# Designing an antibody against a YcfA-like protein

The target, a YcfA-like protein from Alphaproteobacteria: MCALRTIRLIDRMRKNPQSDWKIDDVITVCREHGLQCQPPRGGGSHYKVAHDRIREIVTIPYKRPIKPVYIRKLVKLVDAVEGR

The starting antibody Fv: VH: DVQLQESGPSLVKPSQTLSLTCSVTGDSITARYWSWIRKFPGNRLEYMGYVLYRGGAYYNPSLKSRISITRDTSKNQYYLDLNSVTTEDTATYYCANANLEYWGQGTLVTVSA VL: DIVLTQSPATLSVTPGNSVSLSCRASQSVDLYLHWYQQKSHESPRLLIKFAKTLESGIPSRFSGSGSGTDFTLSINSVETEDFGMYFCQQSFRGLRTFGGGTKLEIK

Here is the predicted structure of the unmutated complex.
């Protein structure tokens, strides 16, 4: 039984966007949900998160902890891809 | 540590349904979006579509609703069904995650009378 | 759909020489352009993501450049293991699409 895999990282983010989320968590969510997670260009500080089905692009700074407003934007993007 | 393995028939007759299975190990099938890709003779690659967490899918319009990608979470497998095949559907079929980072080894399917 | 046109279709090179492979998009894909290698009897292998970012485990003789519509994969000092097919792939808009490929072969 894969009990740890029944609770997706995105679901934990939705429930607790104020947790100590880090950029590696965002990258993992992107990989899991087919999102395009573009690292910063040059010395920039923001990742661009996009999906080929959703017009909006979410920009997320990588400084830990990632503020809840960005976690909620990531959750919204995933929900839009899934048709929620 | 994610591994994908395609399985299914290597020969399918025209007008039949081509059905393939991808078995996933090292990750839960519900944790990622999963895709099918095919490579035609002559080295042309085509992204066929991918299945979402909730079981919906996005498909290549060129397949004109002939395609269905589904999954069975209890078996940790996902499937390709391609209806009404012709010899032009002869290709090597790959399963992969939606972002094409992990690929199966591919399986050649020949459509021939 | 976004069409990716790769050129040349075939590139013959002597090992040790350097080459550049072109991928042009019919409309801007920003940096959402990725490069894959496929050797005979193998699955495609991701080399470069987001135009310029080298995938872990890929030799540094591979590099990518470009943005928008014009992209280049460069291989500095081609080795015998580098021969095979090279594909670009975009993930910006619509369903993901591949270029037609460039065959890199020994001269």
């Amino acid at each position: 039984m894969c009990a740890l895999r029944t609770i997706r990282l995105i679901d934990r983010m939705r429930k607790n966007p104020q947790s100590d989320w880090k950029i590696d968590d965002v990258i993992t969510v992107c990989r899991e949900h087919g999102l395009q997670c573009q690292p910063p260009r040059g010395g920039g500080s923001h990742y661009k998160v996009a999906h080929d089905r959703i017009r909006e692009i979410v920009t997320i700074p990588y400084k830990r902890p990632i503020k809840p407003v960005y976690i909620r934007k990531l959750v919204k993007l995933v929900d839009a891809v899934e048709g929620r | 540590d994610v591994q994908l393995q395609e399985s299914g028939p290597s020969l399918v007759k025209p007008s039949q349904t081509l059905s393939l299975t991808c078995s996933v190990t090292g990750d839960s099938i519900t944790a990622r979006y999963w895709s099918w890709i095919r490579k035609f003779p002559g080295n042309r690659l085509e992204y066929m579509g991918y299945v979402l967490y909730r079981g919906g899918a996005y498909y290549n319009p060129s397949l004109k609703s002939r395609i269905s990608i589904t999954r069975d979470t209890s078996k940790n497998q996902y499937y390709l069904d391609l209806n009404s095949v012709t010899t032009e559907d002869t290709a090597t079929y790959y399963c992969a995650n939606a972002n094409l980072e992990y690929w199966g080894q591919g399986t050649l399917v020949t459509v021939s009378a | 759909d976004i069409v990716l046109t790769q050129s040349p279709a075939t590139l013959s090179v002597t090992p040790g020489n350097s080459v550049s492979l072109s991928c042009r998009a019919s409309q801007s894909v920003d940096l959402y352009l990725h490069w894959y290698q496929q050797k005979s009897h193998e699955s495609p292998r991701l080399l470069i993501k987001f135009a310029k970012t080298l995938e872990s485990g890929i030799p540094s003789r591979f590099s990518g450049s470009g943005s928008g519509t014009d992209f280049t994969l460069s291989i500095n000092s081609v080795e015998t293991e580098d021969f095979g097919m090279y594909f670009c792939q975009q993930s910006f808009r619509g369903l993901r699409t591949f270029g037609g490929g460039t065959k890199l072969e020994i001269k």

The site spans the target's helical residues Arg31 to His33 and Ala80 to Glu82, strands carrying Gln36, Gln38 and Lys48 to His51, and loops bearing Arg41 and Asp52. Numbering runs sequentially along each chain. All structures and outcomes here come from computer prediction rather than measurement. Each step modifies the template, the best design so far, which only an improvement replaces.

## The first and third loops of each chain

Problem 1. What follows from heavy-chain Asn99His + light-chain Gly94Leu + light-chain Arg96Tyr?

Solution. Predicted affinity falls sharply, and the variant cannot be placed reliably on the target. In the template, Asn99 hydrogen-bonds to target Leu35 and Gln36, and Arg96 forms a salt bridge with target Asp52, beside Gly94. Tyrosine cannot supply that charge, but no substitution can be blamed individually.

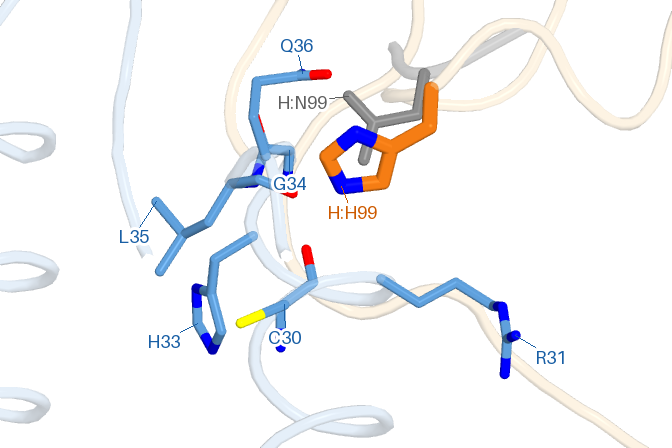
Heavy-chain Asn99His laid onto the earlier pose near target Leu35 and Gln36, with the old side chain gray, the new one orange and target residues blue. The close-ups each come from a single predicted structure, whose polar contacts are dashed; some don't hold up in repeat predictions, and the text doesn't count them.

Problem 2. How does heavy-chain Ala31Ser fare?

Solution. It is predicted to be neutral. Either residue only grazes target Glu32, and the added hydroxyl finds no partner.

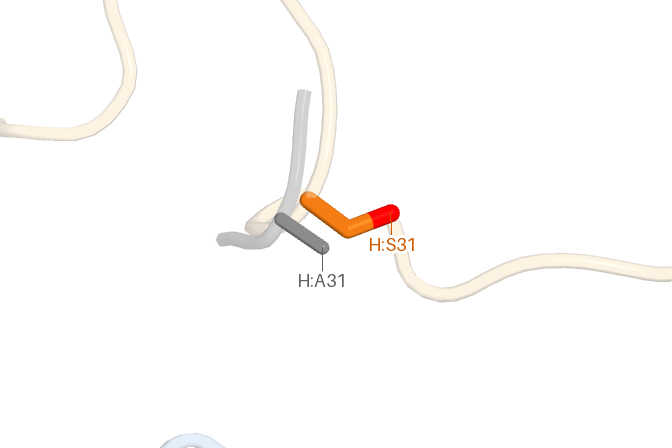
Heavy-chain Ala31Ser, with no target residue near enough to draw.

Problem 3. What does light-chain Leu31Phe do?

Solution. Computed binding holds level. Phenylalanine lies against target Gln38 and Arg41 as leucine does, so extra hydrophobic bulk apparently offers these polar residues little.

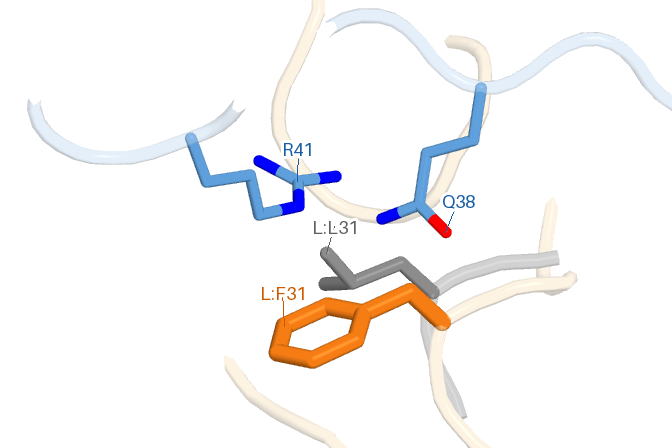
Light-chain Leu31Phe beside target Gln38 and Arg41.

Problem 4. What is the effect of heavy-chain Arg32Gln?

Solution. Predicted affinity rises, and this becomes the template. The arginine rests on target Arg31 and Glu32, bringing two positive charges together. Neutral glutamine keeps the Glu32 contact and probably relieves that repulsion. Light-chain Gly94 also gains a backbone hydrogen bond to target Asp52.

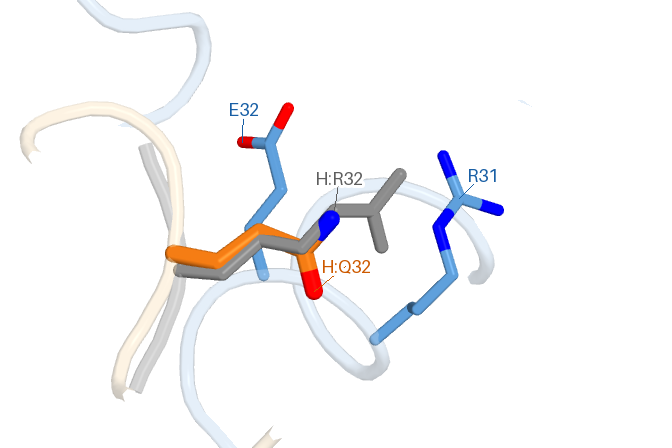
Heavy-chain Arg32Gln beside target Arg31 and Glu32.

Problem 5. How does light-chain Leu31Ser compare?

Solution. It is a better predicted binder and is carried forward. Serine replaces leucine's packing against target Gln38 and Arg41 with a hydrogen bond to Gln38. Together with step 3, this suggests that polarity matters more here than bulk.

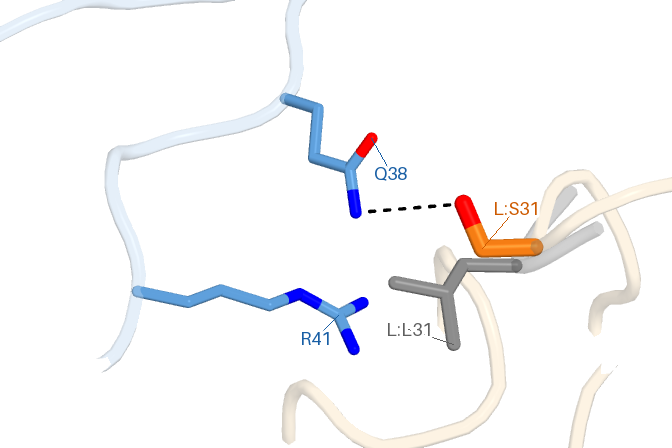
Light-chain Leu31Ser beside target Gln38 and Arg41.

## Around target Val81 and Gln36

Problem 6. What comes of heavy-chain Ala31Ser + heavy-chain Gly56Arg + light-chain Ser91Thr?

Solution. The combination is expected to help, and all three enter the template. Where Gly56 has no lasting contact, arginine reaches from CDR-H2 to hydrogen-bond with the backbone of target Ala80 and Val81 and lie against Glu82. A positive charge suits the carbonyls at a helix end. Thr91 preserves serine's hydrogen bonds to target Gln36, while Ser31 remains marginal. Arg56 is a plausible contributor, though it is not tested alone.

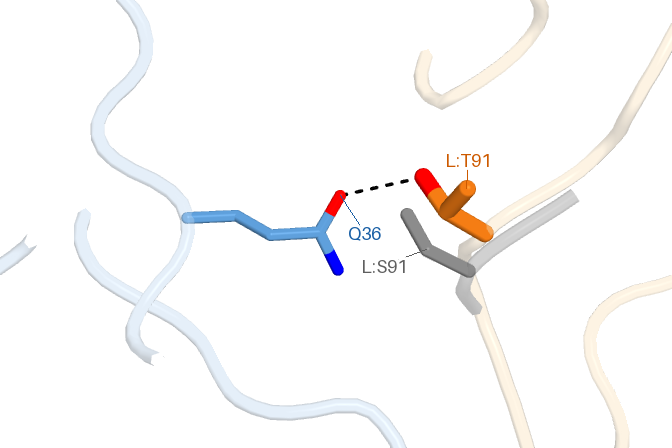
Light-chain Ser91Thr beside target Gln36.

Problem 7. What about heavy-chain Tyr58Phe + light-chain Tyr32Trp + light-chain Lys52Ser?

Solution. Computed binding goes up, giving a new template. Phe58 trades a hydrogen bond to the backbone of target Val81 for packing against that residue. The broader Trp32 ring adds target Gln38 and Lys48 to tyrosine's contacts with Gln36 and Ala50. Ser52 replaces a positive charge near target Arg41 with a hydrogen bond. Any of these could contribute.

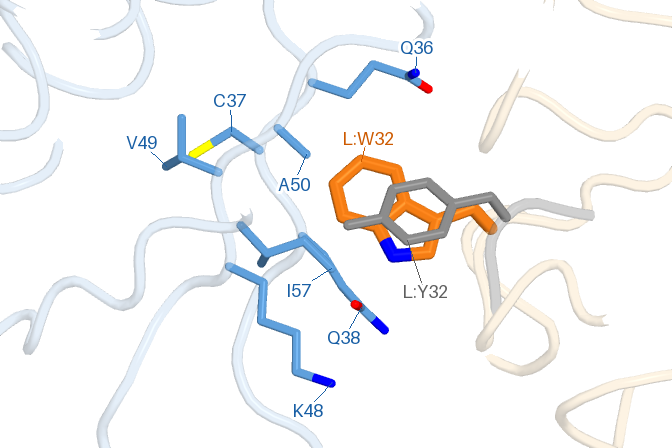
Light-chain Tyr32Trp beside target Gln36, Gln38, Lys48 and Ala50.

## The CDR3 loops and their neighbours

Problem 8. How does heavy-chain Asn99Arg + light-chain Arg93Gly + light-chain Gly94Pro fare?

Solution. It is a much poorer predicted binder and is set aside. Arg99 gains a hydrogen bond to the backbone of target Leu35, and Pro94 engages target Arg53, but Gly93 loses arginine's bond to the backbone of target Arg55. Added charge near target Arg31 or altered CDR-L3 flexibility might outweigh the new contacts.

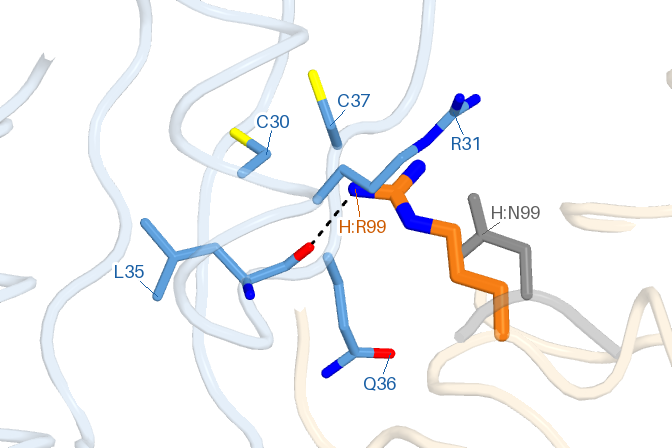
Heavy-chain Asn99Arg near target Arg31, Leu35 and Gln36.

Problem 9. What results from heavy-chain Asn99Ser + light-chain Arg96Lys?

Solution. The pair is expected to hurt, so the template stands. Lysine retains the salt bridge to target Asp52, while serine loses asparagine's faint contact with target Arg31. Heavy-chain Glu101 also loses its salt bridge to Arg31, an indirect change that may explain the decline.

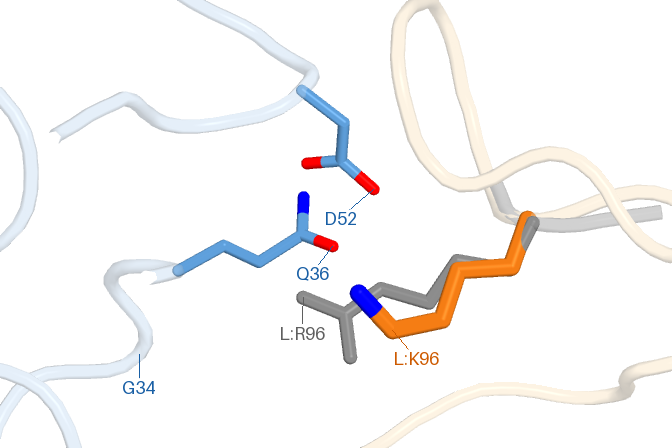
Light-chain Arg96Lys near target Gly34, Gln36 and Asp52.

Problem 10. What does heavy-chain Ala98Ile do?

Solution. Predicted affinity falls steeply. Alanine only brushes target Arg31, whereas isoleucine presses against target Gly34. Heavy-chain Tyr33 loses its backbone hydrogen bond to Arg31, and CDR-H2 contacts rearrange. The branched side chain probably takes up too much room and displaces its neighbours.

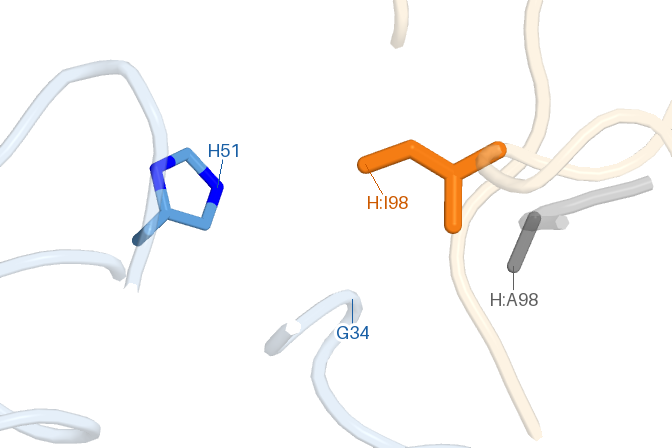
Heavy-chain Ala98Ile near target Gly34 and His51, with the old binder laid onto the new pose.

Problem 11. What follows from heavy-chain Tyr50His + light-chain Phe50Tyr + light-chain Phe92His?

Solution. The set is predicted to be deleterious. Light-chain Tyr50 keeps its packing and adds a hydrogen bond to the backbone of target Cys37. However, the shorter heavy-chain His50 loses the bonds to target His51 and Asp52, and His92 gives up hydrophobic contact with target Ile57. Those losses plausibly outweigh the gain.

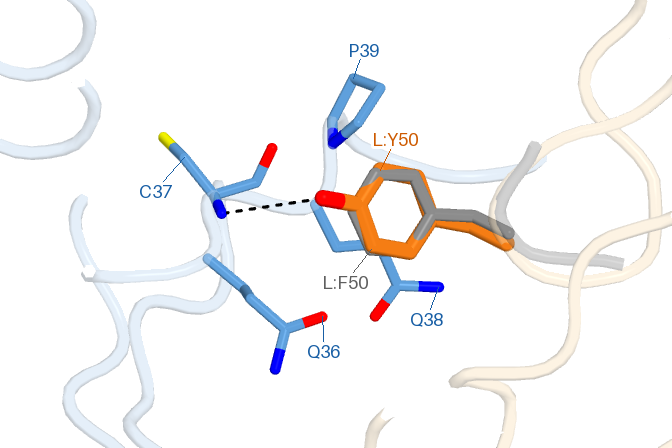
Light-chain Phe50Tyr beside target Cys37, Gln38 and Pro39.

Problem 12. How does heavy-chain Thr30Trp + heavy-chain Ala98Tyr + light-chain Trp32His compare?

Solution. Computed binding goes down sharply. Trp30 loses threonine's backbone hydrogen bond to target Arg8. His32 hydrogen-bonds to target Gln36 but no longer covers Gln38, Lys48 or Ala50. Tyr98 meets target Gly34 as isoleucine does in step 10, consistent with crowding, although the effects cannot be separated.

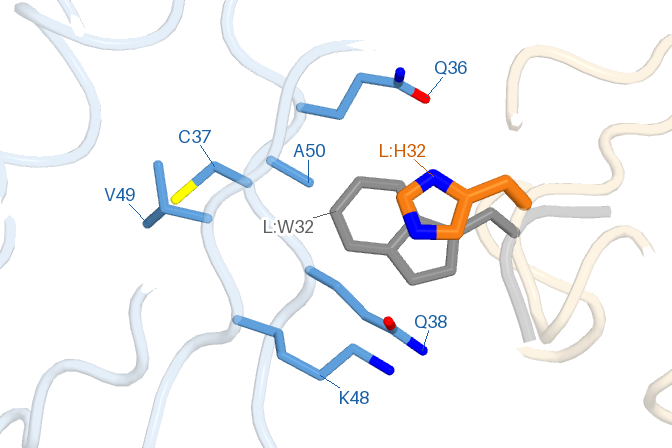
Light-chain Trp32His near target Gln36, Gln38, Lys48 and Ala50.

## Around target Arg31 and the flanks of the site

Problem 13. What is the effect of heavy-chain Tyr33Asp?

Solution. Predicted affinity falls. The backbone hydrogen bond shifts from target Arg31 to Glu32, and packing moves from Gly34 to His33. A negative charge may sit poorly near Glu32 and the surrounding backbone carbonyls.

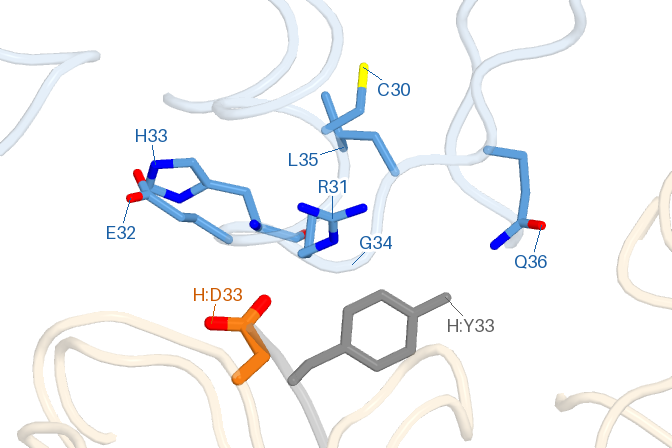
Heavy-chain Tyr33Asp near target Arg31, Glu32, His33 and Gly34.

Problem 14. What does heavy-chain Glu101Trp do?

Solution. It is expected to hurt. Glutamate's salt bridge to target Arg31 disappears, and tryptophan makes no lasting contact in return. The charge pair therefore appears to matter.

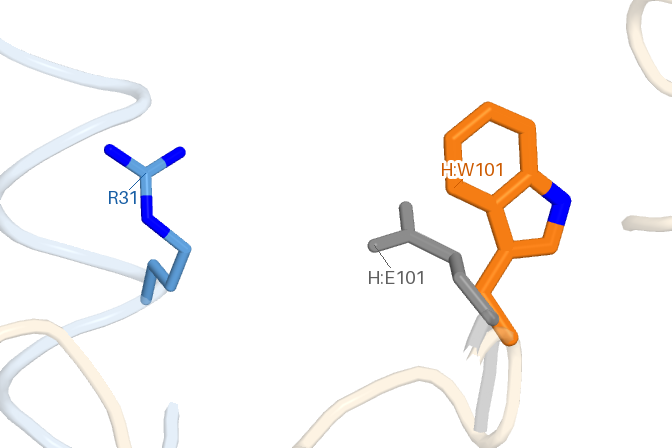
Heavy-chain Glu101Trp near target Arg31.

Problem 15. How does light-chain Ser31Gln fare?

Solution. It is predicted to be neutral, so serine stays. In this template serine hydrogen-bonds to target Arg41, and the longer glutamine bonds to both Arg41 and Gln38. Either polar residue seems adequate, and the extra contact brings no evident gain.

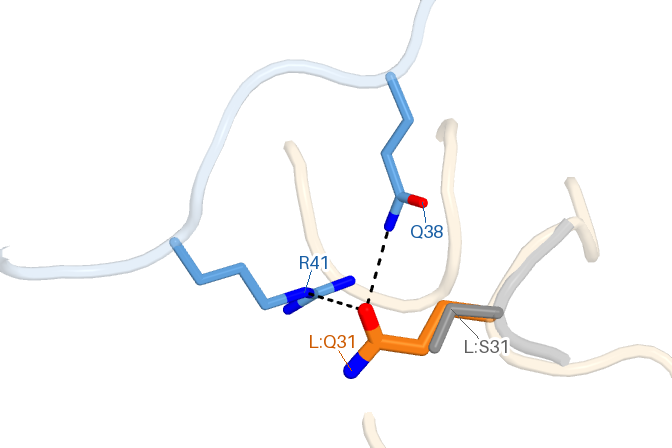
Light-chain Ser31Gln beside target Gln38 and Arg41.

Problem 16. What comes of heavy-chain Gln32Leu + heavy-chain Asn99Phe?

Solution. The variant is a far poorer predicted binder. Position 32 moves from target Arg31 to Glu32, and Phe99 packs against target Leu35 and Gln36, which asparagine no longer engages. Heavy-chain Thr30 and Tyr33 lose their backbone hydrogen bonds. Hydrophobic bulk may disturb this polar patch, through either substitution or both.

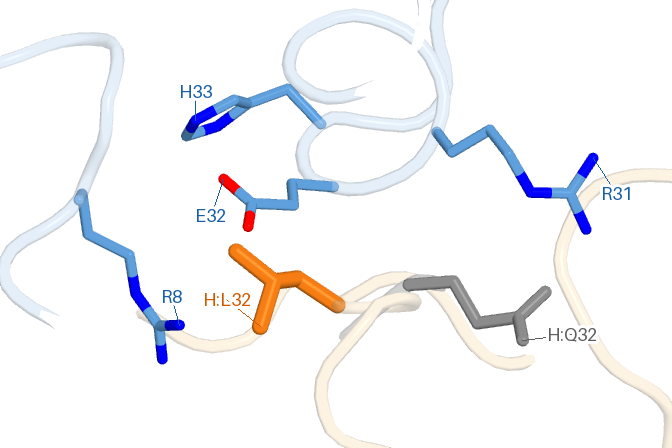
Heavy-chain Gln32Leu near target Arg31 and Glu32.

Problem 17. What about heavy-chain Tyr33Ala + light-chain Leu95Pro?

Solution. The pair is predicted to be beneficial and becomes the template. Alanine gives up tyrosine's backbone bond to target Arg31 and its packing on Gly34, while proline loses leucine's faint contacts with target Asp52 and Arg53. Light-chain Arg96 gains packing against Asp52, but the contacts do not readily explain the improvement. Proline may stiffen CDR-L3, or alanine may make room without the charge introduced in step 13.

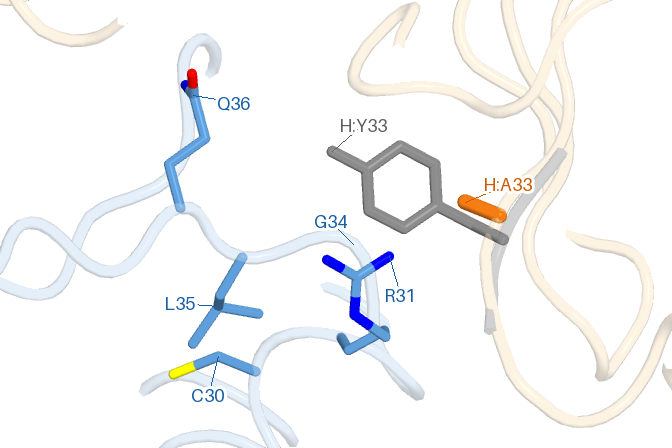
Heavy-chain Tyr33Ala near target Arg31 and Gly34.

Problem 18. What results from heavy-chain Arg54Phe + heavy-chain Arg56Tyr + heavy-chain Glu101Asp?

Solution. Computed binding goes down markedly. Phe54 removes a positive charge near target Arg84 and packs against Arg8, His33 and Glu82. Yet Tyr56 loses the hydrogen bonds to the backbone of target Ala80 and Val81, and the shorter Asp101 no longer reaches target Arg31. These lost polar contacts probably dominate.

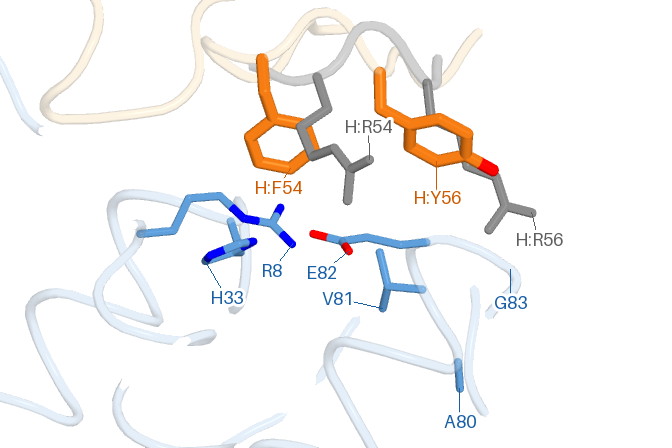
Heavy-chain Arg56Tyr and Arg54Phe near target Arg8, His33, Ala80, Val81 and Glu82.

## The whole interface

The best design is the template from step 17, a far better predicted binder than the starting antibody, with a confidently modelled interface.

Its sequence: VH: DVQLQESGPSLVKPSQTLSLTCSVTGDSITSQAWSWIRKFPGNRLEYMGYVLYRGRAFYNPSLKSRISITRDTSKNQYYLDLNSVTTEDTATYYCANANLEYWGQGTLVTVSA VL: DIVLTQSPATLSVTPGNSVSLSCRASQSVDSWLHWYQQKSHESPRLLIKFASTLESGIPSRFSGSGSGTDFTLSINSVETEDFGMYFCQQTFRGPRTFGGGTKLEIK

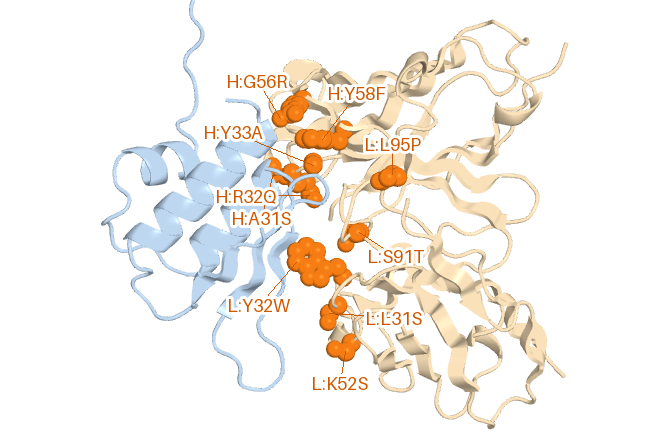
The final complex, with the target pale blue, the binder pale orange and side chains that differ from the start as orange spheres.

On the heavy chain, the predictions favor neutral, polar Gln32 and the long, acidic Glu101 facing target Arg31. They also favor a small residue at 98, which fares badly when enlarged alone. Combined substitutions support, less directly, Arg56 at the helix end bearing target Ala80 and Val81, Phe58 packing beside it, and Tyr50 hydrogen-bonding to target His51 and Asp52.

On the light chain, the predictions favor serine or glutamine at 31, facing target Gln38 and Arg41. The best design also places a broad tryptophan at 32 across the target's strands, a hydroxyl at 91 against Gln36, a hydrophobic ring at 92 against Ile57, and arginine at 96 against Asp52, though none of these is tested alone.

The predictions argue against a positive charge at heavy-chain 32, aspartate at heavy-chain 33, bulk at heavy-chain 98 and loss of the Glu101 salt bridge. Every variant replacing heavy-chain Asn99 also has lower predicted affinity, although other substitutions always accompany it.